Researcher: The target is the bacterial toxin HigB-1: MIGSFKEGETGSLCRFYQYDELSGDIPMMITRQLRRKLSILAAASSERSLFQPRSNNYERLSGVLEGWSSIRINIQWRLIFRWREGVAYDVYLDPHKY

The starting nanobody, numbered sequentially along the chain, is: QVQLVESGGALVQPGGSLRLSCAASGFTIRNKLPRWYRQAPGKEREWVAGMEPFRNIKSYEDSVKGRFTISRDDARNTVYLQMNSLKPEDTAVYYCNVYDSDEYWGQGTQVTVSS

The two are predicted to dock like this:
């Protein structure tokens, strides 16, 4: 389940998830895959369910992002969140070079 | 002062129904994620149901799916758990939980399903 977004309810990612609202902050080219990955995150009830599909490339992050997890959207973008007891918190969209 | 108070726990026969309530005070439940947990004697507390605040998607533990329904009334600042087709295995203390930057728990309400 999704419990919160890092930028809050007025943030572009929350508005995209809740209302399918596009903004300049979200690359148009990723919107289909972003929608799919958000739906996977919303439907997940366990950390284990995030291992599938394999394209998620589920990771528990380390270093400065210790305590955070990620799933991949594509080669350049990922969703980052804190996972606790079946809920993703502080979800945000991250431009990452793989 | 922040408080969650559960009510509606009772003794019922197998196949019966109950409606649990969780009244919040000191904060609003709107845009929060309410959950229900339960703890049977000698067992770990387990998640039962949750309701995400953005699209109102409801999720359930497999053994209660189709029998239990989580709902909310934001105007009354209250969360509900409708429990139908109750079984002896549903006997537990039921806890309300809400996350809002901090995690809040109720004191629990006893549900007993016995003939």
């Amino acid at each position: 389940m999704i419990g919160s977004f890092k930028e809050g309810e007025t943030g572009s990612l929350c508005r995209f998830y809740q209302y399918d609202e596009l903004s300049g902050d979200i690359p148009m080219m990723i919107t289909r895959q972003l929608r799919r990955k958000l739906s996977i995150l919303a439907a997940a009830s366990s950390e284990r369910s995030l291992f599938q599909p394999r394209s998620n490339n589920y990771e528990r992050l380390s270093g400065v992002l210790e305590g955070w997890s990620s799933i991949r959207i594509n080669i350049q973008w990922r969703l980052i969140f804190r996972w606790r007891e079946g809920v993703a918190y502080d979800v945000y969209l991250d431009p990452h070079k793989y | 002062q922040v408080q969650l108070v559960e009510s509606g726990g009772a003794l019922v026969q197998p196949g019966g129904s109950l409606r649990l309530s969780c009244a919040a005070s000191g904060f609003t439940i709107r845009n929060k994620l309410p959950r229900w947990y339960r703890q049977a004697p000698g067992k770990e507390r387990e998640w039962v149901a949750g309701m995400e605040p953005f699209r109102n998607i409801k999720s359930y533990e497999d053994s209660v799916k189709g029998r239990f329904t989580i709902s909310r009334d934001d105007a009354r600042n209250t969360v509900y758990l409708q429990m139908n087709s109750l079984k002896p295995e549903d006997t537990a203390v039921y806890y309300c939980n809400v996350y809002d930057s901090d995690e809040y728990w109720g004191q629990g309400t006893q549900v007993t399903v016995s003939s």

Modeller: All structures and outcomes here are predictions, with no measured affinities behind them.

Researcher: What does N31Y+M51Q+F54V do? In CDR1, N31 hydrogen-bonds to target E9. In CDR2, M51 grazes target M1, while F54 nestles against target I2 through F5, C14, Y17 and Q18.

Modeller: This design is expected to be a much weaker binder, with no reliable placement on the toxin. Valine probably cannot fill the ring's pocket, though the other edits may share the blame.

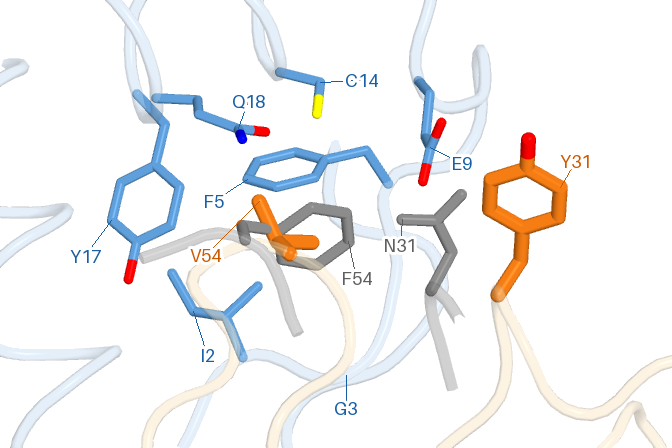
F54V and N31Y near target F5, E9, Y17 and Q18, with old side chains gray, new ones orange and target residues blue. These views use one predicted model apiece and draw its polar contacts as dashes; the text follows the consensus of the predictions, so the two can differ.

Researcher: And M51A+P53A+Y99W? P53 only brushes target I2 and G3, and Y99 in CDR3 rests on target Y89.

Modeller: These edits are predicted to stabilize the complex, so this becomes the parent. Both alanines stay peripheral, while W99 also reaches target G3, S4 and V87. Binder N31 gains a hydrogen bond to target Q18, and binder E52 meets target I2 and A42. The broader ring may help, but no edit can claim sole credit.

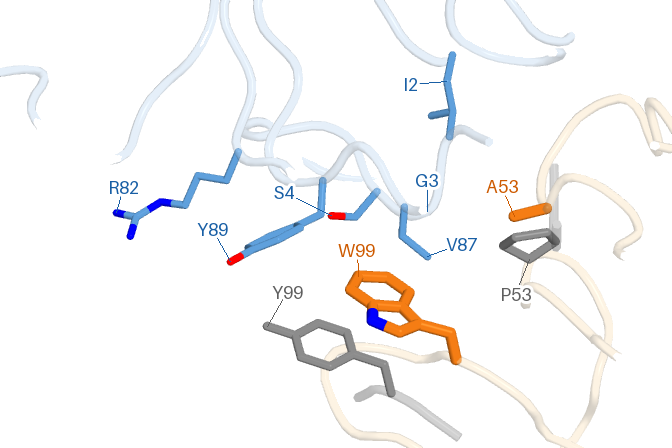
Y99W and P53A with target I2, G3, S4, V87 and Y89.

Researcher: What about R35K+I57P+S59G? The parent's R35 and S59 hydrogen-bond to the target backbone at E85 and A43 respectively, and I57 covers target A42 and A43.

Modeller: A large destabilization is predicted, and the binding pose is uncertain. Lysine has less reach, glycine lacks the hydroxyl and proline constrains the backbone, so each could contribute.

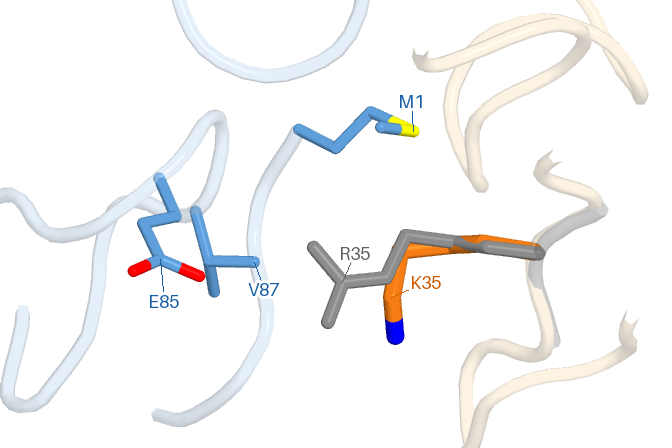
R35K, overlaid on the parent's pose, with target M1, E85 and V87.

Researcher: How does E52Q+A53G+W99F fare? E52 lies against target I2, Y17 and A42, hydrogen-bonding to Y17. A53 skims target I2 and G3, and W99 spans target G3, S4, V87 and Y89.

Modeller: Expect a far weaker binder. Q52 keeps the Y17 bond and adds one to the target's I2 backbone, but leaves A42. G53 merely brushes target Q18, and F99 retains only target Y89. Binder R55 gains a salt bridge to target D20, yet the new polar contacts apparently cannot offset the lost packing.

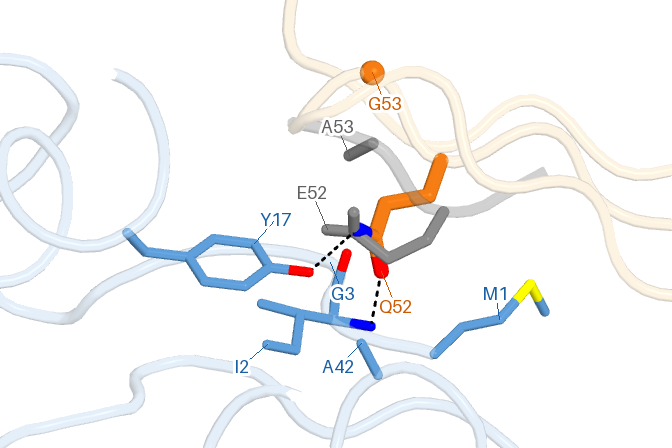
E52Q and A53G with target I2, G3, Y17 and A42.

Researcher: Take R55K+W99Y. R55 lies along target Y17 and Q18, and W99 has that same broad patch.

Modeller: The pair is predicted to destabilize the complex greatly. K55 keeps arginine's partners, but Y99 holds only target Y89, and binder N31 loses target Q18. Reduced contact may outweigh a new salt bridge from binder E103 to target R84.

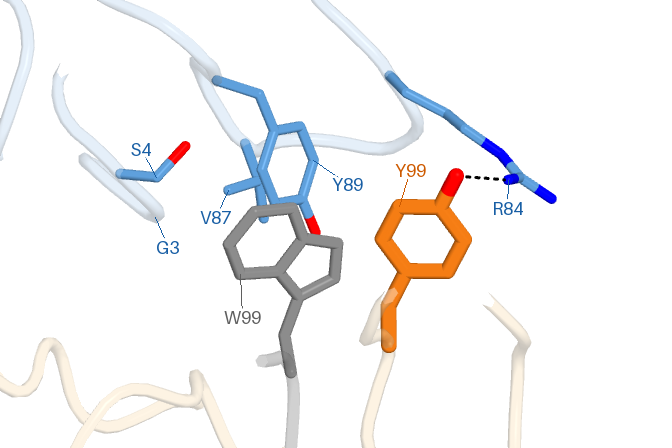
W99Y with target G3, S4, R84, V87 and Y89.

Researcher: What of E103D? This CDR3 glutamate sits near the similarly charged target E85.

Modeller: It is expected to be a stronger binder and is the new parent. D103 is still near E85, but forms a salt bridge with target R84. The shorter side chain probably positions its charge better.

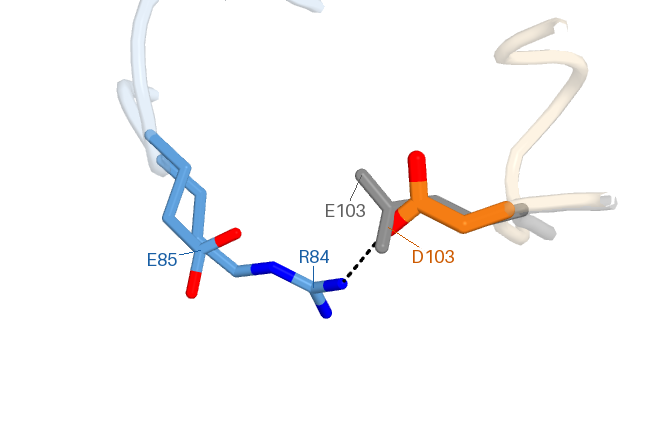
E103D with target R84 and E85.

Researcher: Consider I57T+W99L. I57 covers target A42 and A43, and W99 the patch around target V87 and Y89.

Modeller: This should be a much weaker binder, and the prediction offers no dependable pose. Threonine puts a hydroxyl by a nonpolar surface and leucine removes the flat ring; either could be costly.

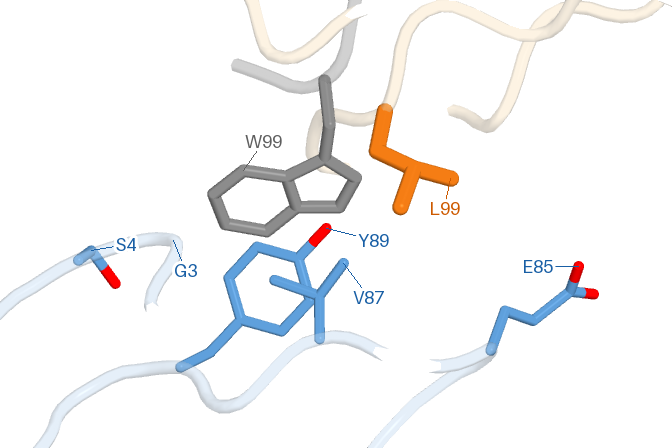
W99L with target G3, S4, V87 and Y89.

Researcher: And L33Y+A53I+R55N? L33 in CDR1 touches target M1 and V87, A53 now shares a backbone hydrogen bond with target I2, and R55 lines target Y17 and Q18.

Modeller: Together they are predicted to destabilize the complex severely, leaving its geometry unresolved. The bulkier residues may crowd the target's N-terminus, while asparagine offers less packing surface than arginine.

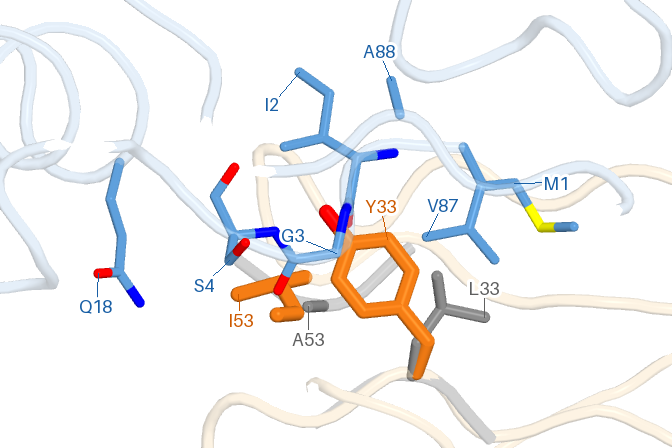
L33Y and A53I, overlaid on the parent's pose, with target M1, I2, G3 and V87.

Researcher: What happens with R30P+L33R+R55I? R30 in CDR1 hardly meets target Y19, L33 sits on target M1 and V87, and R55 on target Y17 and Q18.

Modeller: A far weaker binder is expected, without a trustworthy pose. Placing a charge between nonpolar residues is a plausible cause, though proline or the branched isoleucine could also disturb the loops.

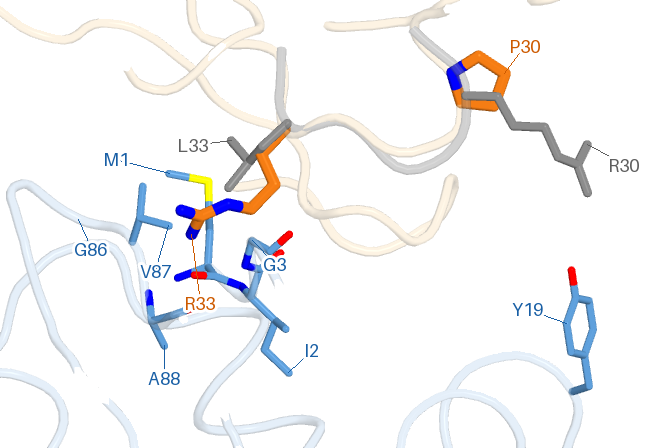
L33R and R30P, overlaid on the parent's pose, with target M1, Y19 and V87.

Researcher: What does W99Y do alone, given tryptophan's contacts with target G3, S4, V87 and Y89?

Modeller: It is predicted to destabilize the complex substantially. Y99 touches target R84 and Y89 instead. Binder L33 and R35 gain some packing, but binder E52 loses target M1 and I2, and N31 loses target Q18. In this parent, the larger ring seems to help seat the other loops.

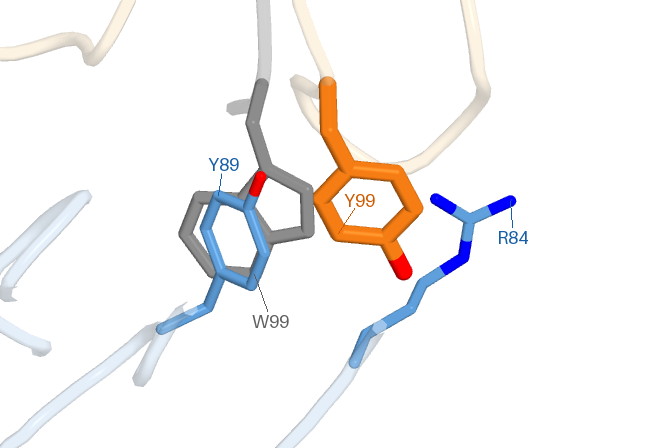
W99Y with target R84 and Y89, the parent overlaid on the new pose.

Researcher: How about R35F+E52Y? R35 touches target M1 and bonds to the E85 backbone. E52 sits among target M1, I2, Y17 and A42, bonding to Y17.

Modeller: The expectation is a much weaker binder with no clear docking position. Phenylalanine cannot supply arginine's hydrogen bond, and tyrosine may be too large for glutamate's space.

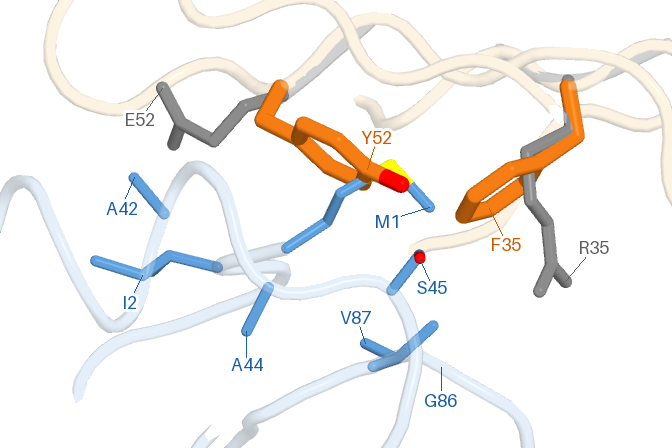
E52Y and R35F, overlaid on the parent's pose, with target M1, I2, A42 and V87.

Researcher: And E52W+A53H, at the residues that hydrogen-bond to target Y17 and the I2 backbone?

Modeller: The complex is predicted to be strongly destabilized, and no convincing pose emerges. Adjacent rings may keep CDR2 from approaching the target's N-terminus.

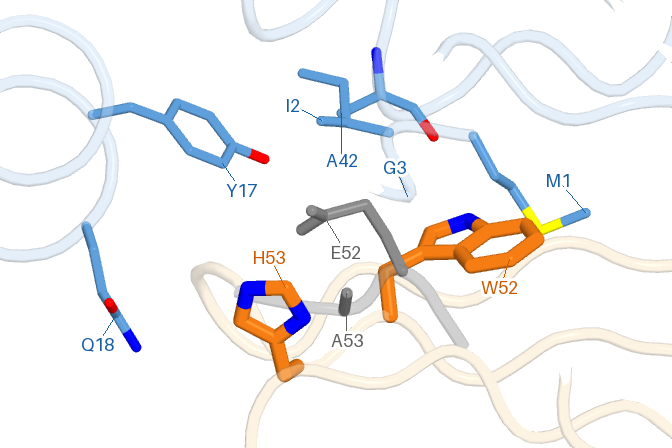
E52W and A53H, overlaid on the parent's pose, with target M1, I2, Y17 and A42.

Researcher: What about E52I alone? Besides Y17, the glutamate's target neighbours are the nonpolar M1, I2 and A42.

Modeller: This edit suffices for a far weaker predicted binder, whose pose is undetermined. Isoleucine is branched and cannot hydrogen-bond to Y17, which suggests that shape and polarity matter here more than hydrophobicity.

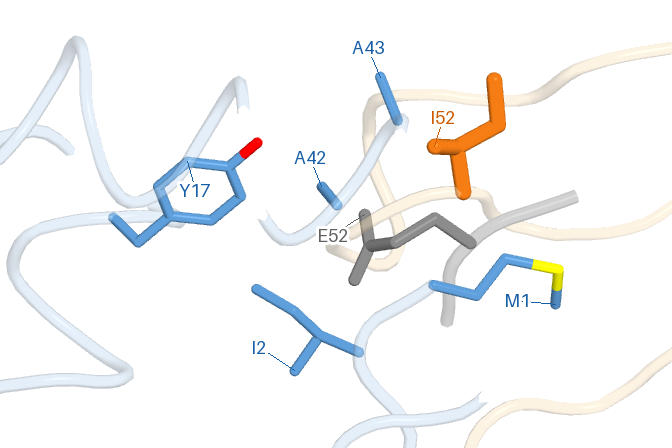
E52I with target M1, I2, Y17 and A42.

Researcher: How does F54Y compare? F54 is surrounded by target I2 through F5, E9, C14, Y17 and Q18, and its backbone bonds to Q18.

Modeller: It is expected to be a weaker binder. Y54 keeps those contacts and adds a hydrogen bond to the target's G3 backbone, so the contacts don't explain the loss. Burying a hydroxyl may cost more than the bond repays.

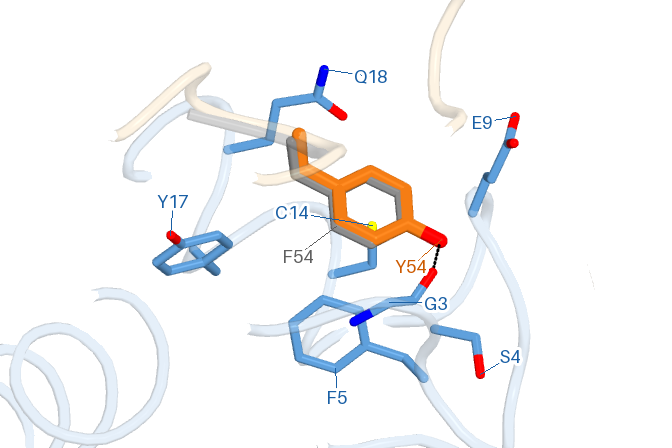
F54Y with target G3, F5, C14, Y17 and Q18.

Researcher: What of L33V+R35K+E52I? All these residues touch target M1. L33 also meets target V87, while R35 and E52 bond to the target's E85 backbone and Y17 respectively.

Modeller: They are predicted to destabilize the complex greatly, with no credible pose. E52I did that alone, so this says little about the other edits.

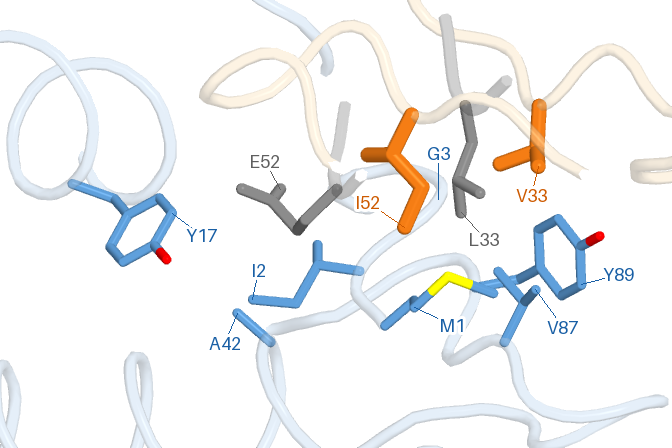
E52I and L33V with target M1, I2, Y17 and V87.

Researcher: And P34K+W99Y? P34 in CDR1 has no lasting target contact, and W99 covers target G3, S4, V87 and Y89.

Modeller: This design is expected to be a stronger binder and replaces the parent. K34 also stays off the target, and Y99 keeps only target Y89. Binder L33 gains target G3 and Y89, binder R35 trades its bond to target E85 for packing on V87, and binder F54 loses target I2. Since W99Y alone was unfavorable in the same parent, P34K makes the difference. Removing proline may let CDR1 settle differently, though the contacts don't establish that.

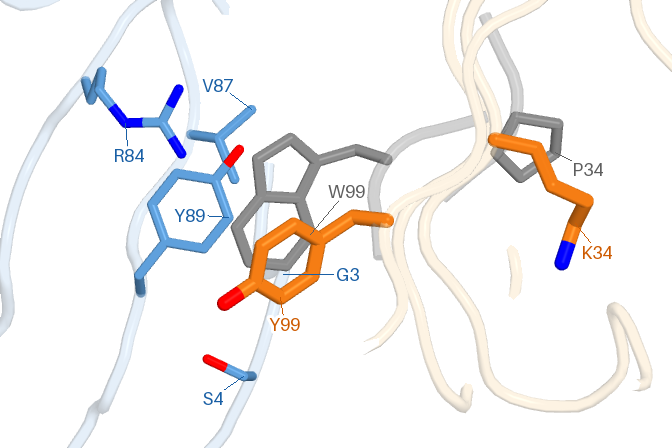
W99Y and P34K with target G3, S4, V87 and Y89.

Researcher: Which design is best overall?

Modeller: That last one, expected to be a much stronger binder than the start. It carries P34K+M51A+P53A+E103D, with position 99 back to tyrosine: QVQLVESGGALVQPGGSLRLSCAASGFTIRNKLKRWYRQAPGKEREWVAGAEAFRNIKSYEDSVKGRFTISRDDARNTVYLQMNSLKPEDTAVYYCNVYDSDDYWGQGTQVTVSS

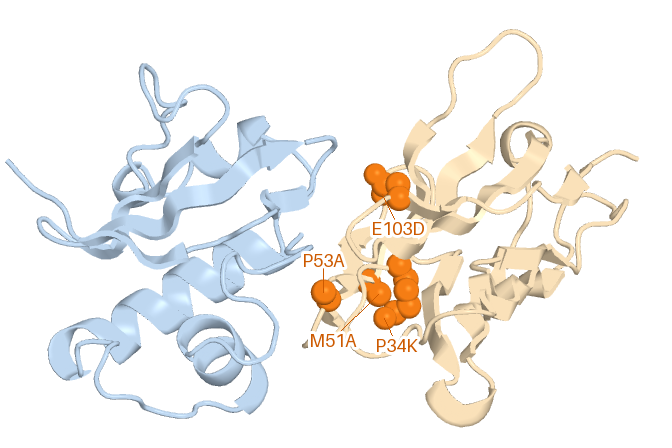
The final complex, with the target pale blue, the binder pale orange and side chains that differ from the start as orange spheres.

Researcher: So what does this target want from a binder?

Modeller: The predictions favor a close-fitting CDR2: phenylalanine at 54 among target F5, C14, Y17 and Q18, glutamate at 52 bonding to target Y17, and a small residue at 53 beside the target's I2 backbone. They prefer aspartate at 103, facing target R84, and an aromatic ring at 99 on target Y89: tryptophan when 34 is proline, while tyrosine works with lysine there.

The best design also keeps nonpolar L33 and I57, long R35 and R55, hydrogen-bonding N31 and S59, and framework W47 against target M1, though none was varied alone. The predictions argue against isoleucine at 52, a hydroxyl on the ring at 54 and, less certainly, bulk or charge crowding the target's N-terminus.